Substitutions in a nanobody designed against a putative inner membrane protein

The target was a putative inner membrane protein from Pseudomonadota.

Target sequence: MTPRTTALAFLGHLAEGAPDRAAALLAPDAVMTFPGGATFRDLAELAAWSAPRYARIAKRIERAEESAGAVYVSGTLEGAWPDGTPFSGIRFIDRFEVADGLILRQEVWNDMAEHRP

Starting nanobody, numbered sequentially along its chain: QVQLVESGGGLVQAGGSLRLSCAASGRNFSDYDMGWFRQAPGKEREFVAAIRFIDGSTYYADSVKGRFTISRDNAKNTVYLQMNSLKPEDTAVYYCAAFYVGYGSYRRASWANYWGQGTQVTVSS

Backbone model:
Amino acid sequence: MTPRTTALAFLGHLAEGAPDRAAALLAPDAVMTFPGGATFRDLAELAAWSAPRYARIAKRIERAEESAGAVYVSGTLEGAWPDGTPFSGIRFIDRFEVADGLILRQEVWNDMAEHRP
Amino acid sequence: QVQLVESGGGLVQAGGSLRLSCAASGRNFSDYDMGWFRQAPGKEREFVAAIRFIDGSTYYADSVKGRFTISRDNAKNTVYLQMNSLKPEDTAVYYCAAFYVGYGSYRRASWANYWGQGTQVTVSS
Repeated sequence: MTPRTTALAFLGHLAEGAPDRAAALLAPDAVMTFPGGATFRDLAELAAWSAPRYARIAKRIERAEESAGAVYVSGTLEGAWPDGTPFSGIRFIDRFEVADGLILRQEVWNDMAEHRP
Repeated sequence: QVQLVESGGGLVQAGGSLRLSCAASGRNFSDYDMGWFRQAPGKEREFVAAIRFIDGSTYYADSVKGRFTISRDNAKNTVYLQMNSLKPEDTAVYYCAAFYVGYGSYRRASWANYWGQGTQVTVSS
């Protein structure tokens, strides 16, 4: 698998509710950094951190590119806030570092803070 | 960027079979989930079938389960839809679509990254 394919597969496994398959693509020391600098080494911790932030969320991927040894995946978020109010069109970008078919690092940026009710 | 061209449509009697092909050109074909959608006159484009690039898992609309089979050949950059036991209700323009991964992305026509031009399937009673 290419670095680009690895990053897309990771996001795809999470999106389809297969976290064990997603975890298999993480390097043992992988680090995932989310907006505000929240940092995780464990998908279960990430899920717990995310749970109160929205009721549903999905990434509509518009671009996936490899540049300068990193993979950049970008597009928009859609879903619902915890009170059920829908949102869409919130921009995101994920940066992945991948080596030997395993994710070493994921960094996530998005505009959610600008759109919170 | 990916370009998609469907073929294999036509006129067939109820109970018959057709095999649709979708030839992909461009870079990174193996990076996409692939799907088939269809649109009957006056209706919205609806999901028919999808196949994932990573593990080849297949998904079908309930109306076609057991009758249609999606497959892909990455060496030929081609996706197929084998349609058996065709019914007049299957009459539609069939579209091939390519998706980057996302939660249920291949089920949502609005999330498709690339579309083919479509191929007409007409099932006479």

All structures and binding effects described here were computed and would need confirmation by experiment.

1. The first candidate carried W111L in CDR3, where binder Trp111 lay against target Ala58, Lys59, Arg60 and Glu78 and hydrogen-bonded to Glu78. Once W111L was in the sequence, predicted affinity was lower than that of the starting design, which remained the running best. The binder could not be placed reliably on the target. Leucine probably lacked the indole's breadth, and its side chain could donate no hydrogen bond.

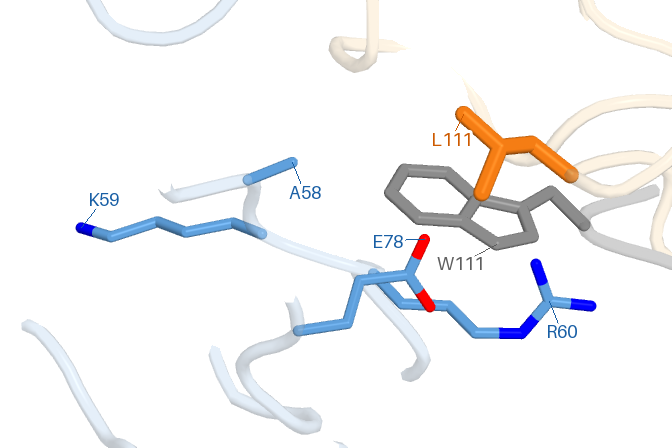
W111L, with the old side chain in gray, the new one in orange, and target Ala58, Lys59, Arg60 and Glu78 in blue. These views use one predicted model apiece and draw its polar contacts as dashes; the text follows the consensus of the predictions, so the two can differ.

2. G104F added an aromatic ring to CDR3 at a glycine that only grazed target Glu16. This sequence was predicted to bind more loosely and was set aside. No dependable binding geometry emerged, perhaps because the loop needed glycine's small size or backbone freedom.

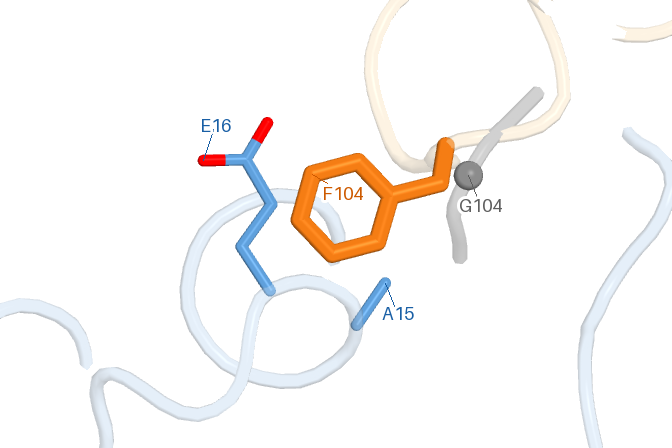
G104F beside target Ala15 and Glu16.

3. N113K replaced a CDR3 asparagine that hydrogen-bonded to the backbone of target Ile61. The substitution was computed to be unfavorable for binding and was not kept. The modelled complex was uncertain, but a long, charged lysine was plausibly a poor substitute for a short amide directed at the target's main chain.

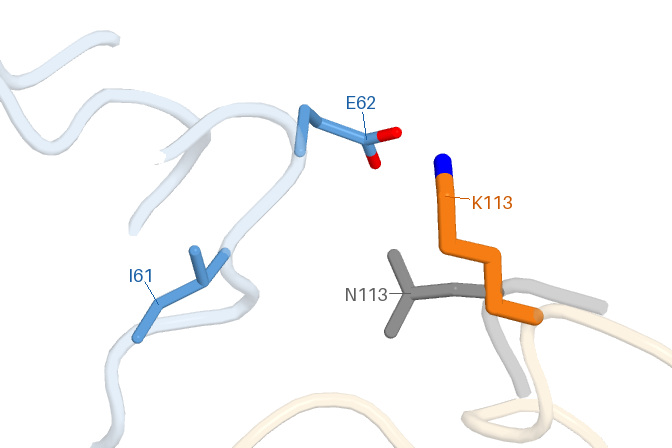
N113K near target Ile61 and Glu62.

4. Y32D introduced an acid into CDR1 at a tyrosine with no consistent target contact. With it, expected affinity fell, and the running best was unchanged. The binder's position was unresolved, and the contacts offered no explanation for the loss.

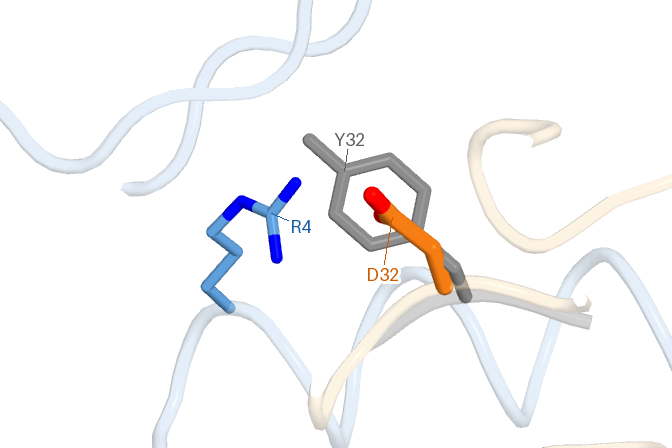
Y32D shown with target Arg4.

5. This candidate combined N28T in CDR1 with F53W and I54A in CDR2. Binder Asn28 had rested on target Arg4, Phe53 on target Thr5, and Ile54 on target Met1, Ala9 and His13. The sequence was predicted to bind more loosely and was dropped. It gave no trustworthy complex. Shortening Ile54 may have removed useful nonpolar surface, although the three effects could not be separated.

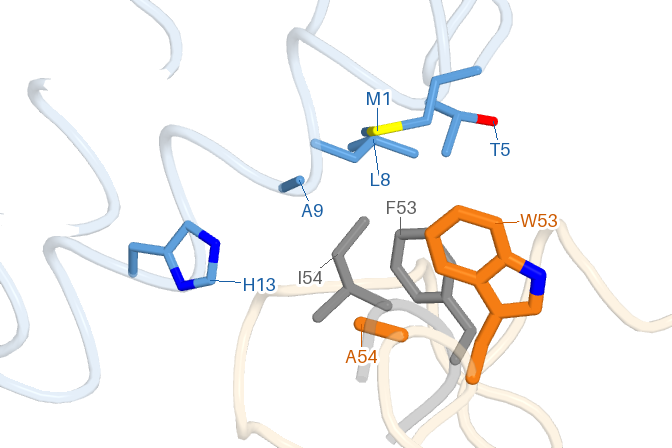
I54A and F53W with target Met1, Thr5, Leu8, Ala9 and His13.

6. W111K placed lysine at the CDR3 tryptophan that covered target Ala58, Lys59, Arg60 and Glu78. It was modelled as unfavorable for binding, so tryptophan stayed. The binder again had no well-defined placement. Although lysine could in principle pair with target Glu78, the losses with both lysine and leucine suggested that this patch preferred a broad, flat ring.

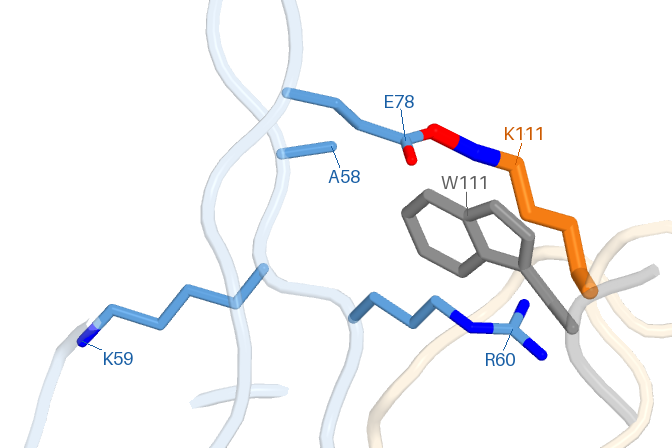
W111K with target Ala58, Lys59, Arg60 and Glu78.

7. Y103N exchanged a CDR3 tyrosine, in marginal contact with target Ala15, for a small amide. Once it was present, predicted affinity was far higher, and this candidate became the running best. Binder Asn103 lay lightly against target Lys59, Arg60 and Ile61. Binder Asp31 gained contact with target Leu8, Ile54 traded target Met1 for Gly12, and Phe53 left target Thr5. One close pairing of positive charges disappeared (binder Arg52 with target Arg21), while another appeared (binder Arg27 with target Arg4). Such scattered changes suggested that removing the ring let the binder settle differently.

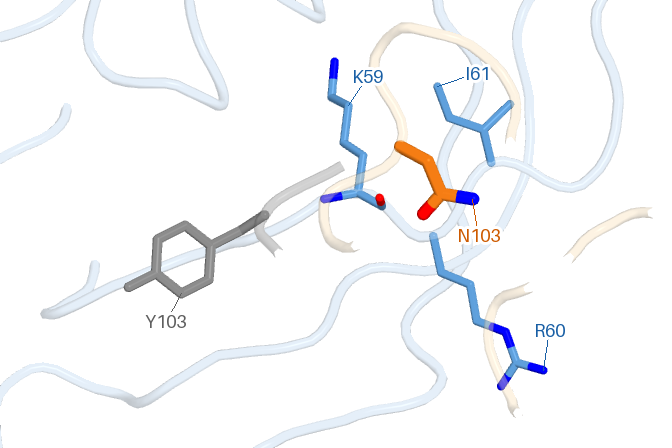
Y103N near target Lys59, Arg60 and Ile61, with the old binder superimposed on the new pose.

8. N28G and D33N in CDR1 were introduced with Y100L in CDR3. Neither CDR1 residue touched the target steadily in the running best, whereas Tyr100 lay on target Ile61, Arg63 and Ala64. The sequence was predicted to bind more tightly and became the running best. Binder Leu100 kept the same three partners, so a ring seemed unnecessary there. Binder Tyr32 gained a hydrogen bond to target Arg4, binder Arg27 no longer sat near that like charge, and binder Ile54 lost target Gly12. The changes around Arg4 may have helped, but no single substitution could be credited.

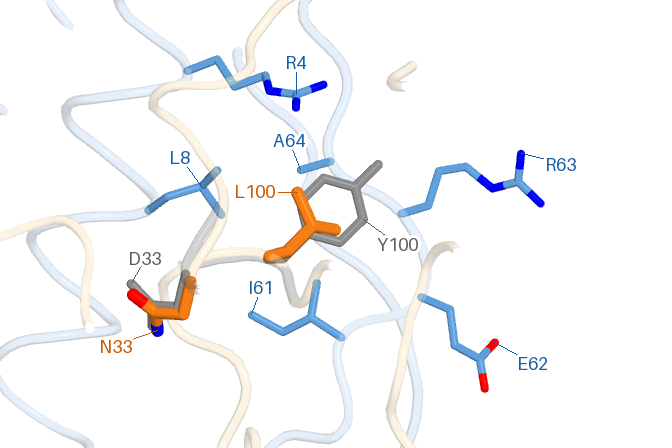
Y100L and D33N with target Arg4, Leu8, Ile61, Glu62, Arg63 and Ala64.

9. G104N altered the CDR3 glycine whose backbone now hydrogen-bonded to that of target Lys59. It was computed to be strongly unfavorable for binding and was discarded. Binder Asn104 bonded instead to the backbone of target Gly12 and Ala15 and rested against Ala15. Binder Asn103 gained packing and a hydrogen bond with target Ile61, while binder Tyr106 lost its bond to target Glu16. The new interactions apparently did not compensate for those displaced.

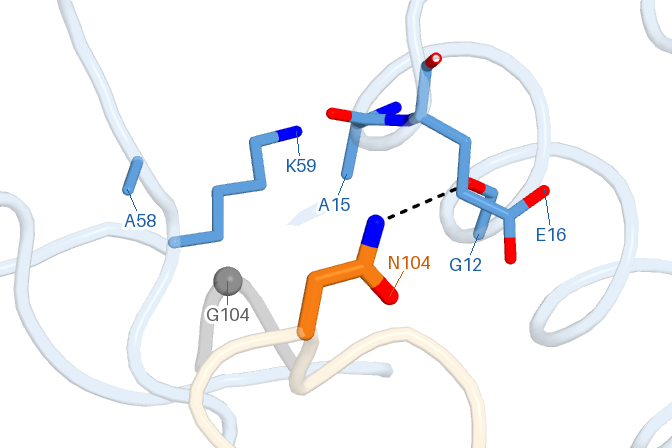
G104N among target Gly12, Ala15, Glu16, Ala58 and Lys59.

10. Y32F, D55P and G104R changed one residue in each CDR. Binder Tyr32 had hydrogen-bonded to target Arg4, Asp55 had brushed target Arg21, and Gly104 had paired with the backbone of target Lys59. With all three in place, expected affinity was much lower, and none was retained. Phe32 and Pro55 made no lasting contacts, and Arg104 only skimmed target Ala15. Binder Asn103 engaged target Ile61, but Ile54 lost target His13, Tyr106 lost its bond to target Glu16, and Arg27 again approached target Arg4. The missing hydrogen bonds probably contributed, though each substitution's share was unknown.

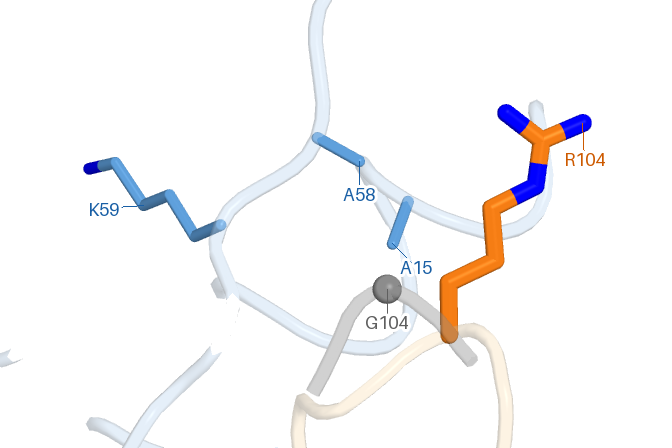
G104R with target Ala15, Ala58 and Lys59.

11. V101G removed a CDR3 side chain that packed against target Leu8. The resulting sequence bound more tightly in the prediction and became the running best. Gly101 made only faint contact with target Leu8 and Ile61, but binder Phe53 now lay on target Leu8 and Ala9, and binder Tyr106 on target Glu16. Target Arg4 lost its packing with binder Asp31 and its hydrogen bond with binder Tyr32. Removing the branched valine may have let the aromatic residues settle onto the target's helix.

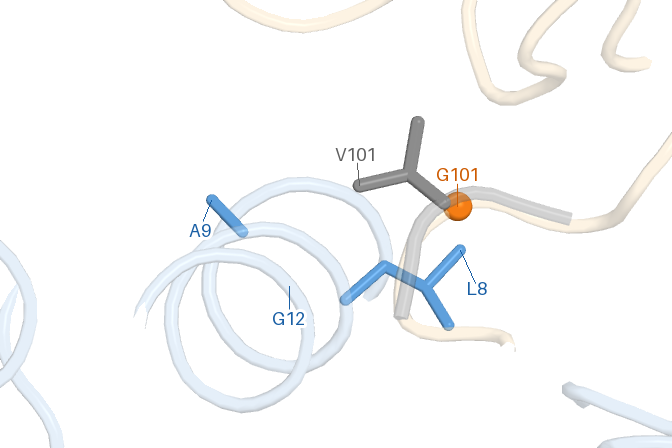
V101G beside target Leu8, Ala9 and Gly12.

12. D31N neutralized a CDR1 aspartate that formed a salt bridge with target Arg4, hydrogen-bonded to Thr5, and packed against Thr5 and Leu8. It was predicted to be unfavorable for binding, and aspartate was kept. Binder Asn31 preserved the bond to Thr5 and the contact with Leu8, but lost the salt bridge and the packing on Thr5. Because the two side chains are similar in shape, charge was the likely cause.

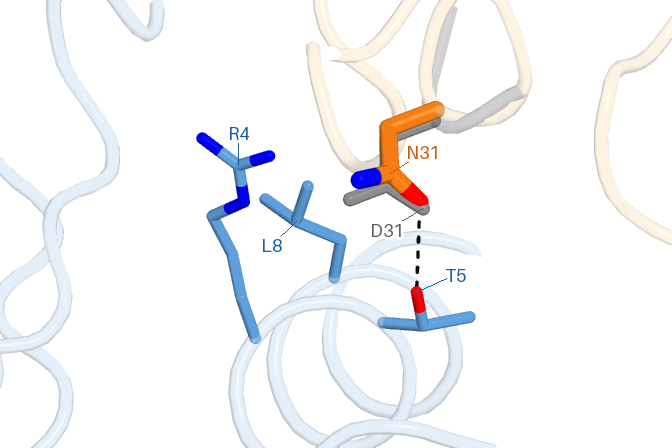
D31N with target Arg4, Thr5 and Leu8.

13. Y59L replaced a CDR2 tyrosine that scarcely reached target Glu16. With this substitution, computed affinity was about the same, and the running best stood. Leu59 had no regular target partner, and binder Tyr106 ceased to pack against Glu16. Binder position 59 therefore appeared peripheral.

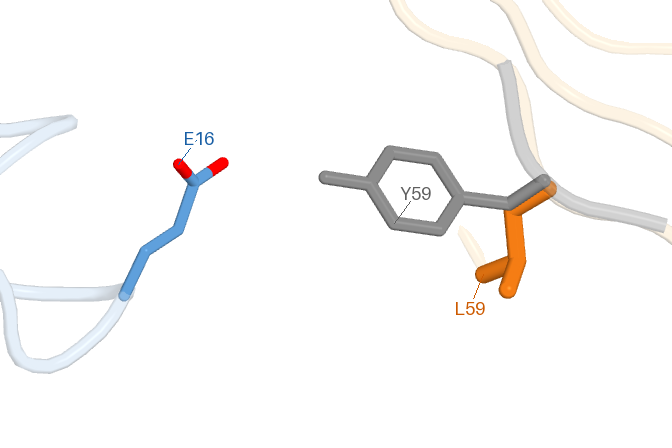
Y59L shown with target Glu16.

14. G102F put a ring on a CDR3 glycine that lightly touched target Leu8, Leu11, Gly12, Ala15, Lys59 and Ile61. This sequence was predicted to bind far more loosely and was not carried forward. Phe102 packed against target Gly12 and Glu16. Binder Asp31 shifted its packing from target Thr5 and Leu8 to Arg4, binder Tyr32 regained its bond to Arg4, and binder Phe53 traded target Ala9 for Thr5. Glycine had probably fitted a narrow space between the target's helix and strand, where added bulk forced a rearrangement.

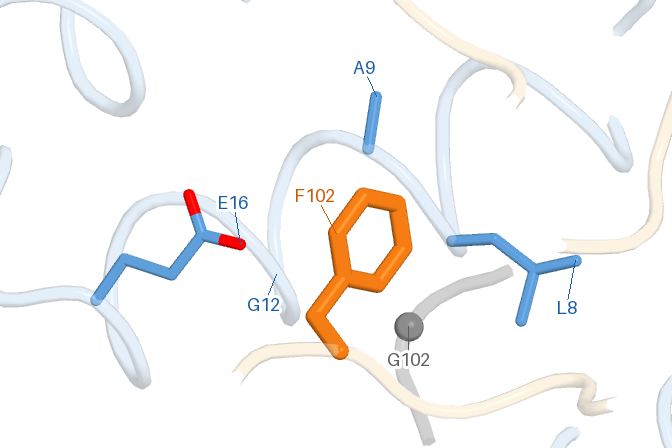
G102F with target Leu8, Ala9, Gly12 and Glu16, the old binder overlaid on the new pose.

15. G104K placed lysine at the CDR3 glycine paired with the backbone of target Lys59. It was modelled as unfavorable for binding, and glycine remained. Binder Lys104 lost that pairing and lay on target Ala15, while binder Asn103 gained packing on target Ile61. Since aromatic, amide and basic replacements had all fared worse, the difficulty was probably having a side chain at all.

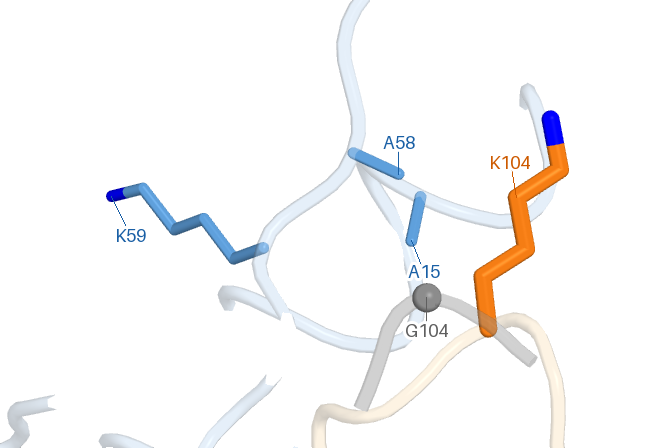
G104K near target Ala15, Ala58 and Lys59.

16. D31Y in CDR1 was combined with R108H and N113S in CDR3. Binder Asp31 had engaged target Arg4, Thr5 and Leu8, Arg108 had formed a salt bridge with target Glu78, and Asn113 had bonded to the backbone of target Ile61. Once these substitutions were present, predicted affinity was much lower, and the candidate was set aside. Tyr31 packed against Arg4 and Leu8 without the former polar interactions, His108 and Ser113 had no stable contacts, and binder Gly104 lost its bond to target Lys59. The combined loss of salt bridges and hydrogen bonds was the likely cause.

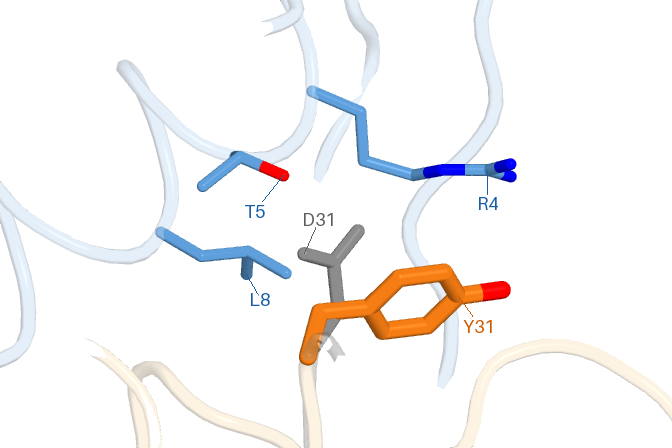
D31Y beside target Arg4, Thr5 and Leu8.

The best design overall was candidate 11, which carried N28G, D33N, Y100L, V101G and Y103N. It had a confidently modelled interface and was predicted to bind far more tightly than the starting nanobody.

Final sequence: QVQLVESGGGLVQAGGSLRLSCAASGRGFSDYNMGWFRQAPGKEREFVAAIRFIDGSTYYADSVKGRFTISRDNAKNTVYLQMNSLKPEDTAVYYCAAFLGGNGSYRRASWANYWGQGTQVTVSS

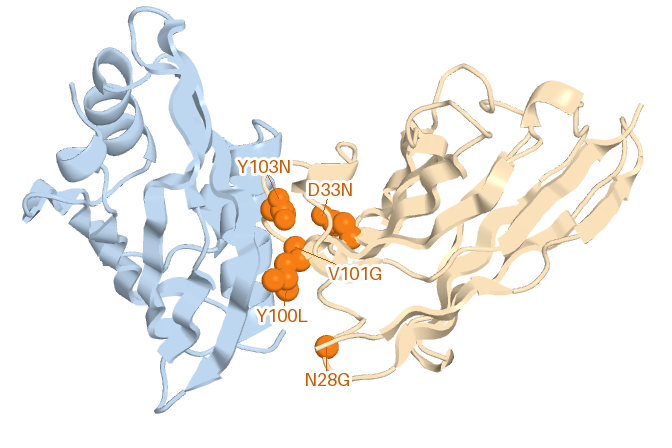
The final complex, with the target in pale blue, the binder in pale orange, and side chains that differ from the start as orange spheres.

The predictions favored a binder that held the target's helix and neighboring strands together. On the helix, they favored an acid at binder position 31 for target Arg4 and Thr5. The nonpolar binder residues Phe53 and Ile54 covered target Leu8, Ala9 and His13, while binder Arg52 and Tyr106, neither of which was varied, gave target Glu16 a salt bridge and a hydrogen bond.

On the strands, the predictions favored tryptophan at binder position 111 over target Ala58, Lys59, Arg60 and Glu78, with binder Arg108 supplying a positive charge for Glu78. Leucine sufficed at binder position 100 against target Ile61, Glu62 and Arg63. Small binder residues supplied hydrogen bonds involving the main chain: Asn103 and Asn113 to target Ile61, Gly104 to target Lys59, and Ser110 to target Arg60.

Above all, the predictions favored a compact center in CDR3, with glycine at 101, 102 and 104 and asparagine in place of tyrosine at 103. They disfavored bulk at 102, every side chain tried at 104, neutralizing Asp31, aspartate at 32, lysine at 113, and replacing Trp111 with leucine or lysine.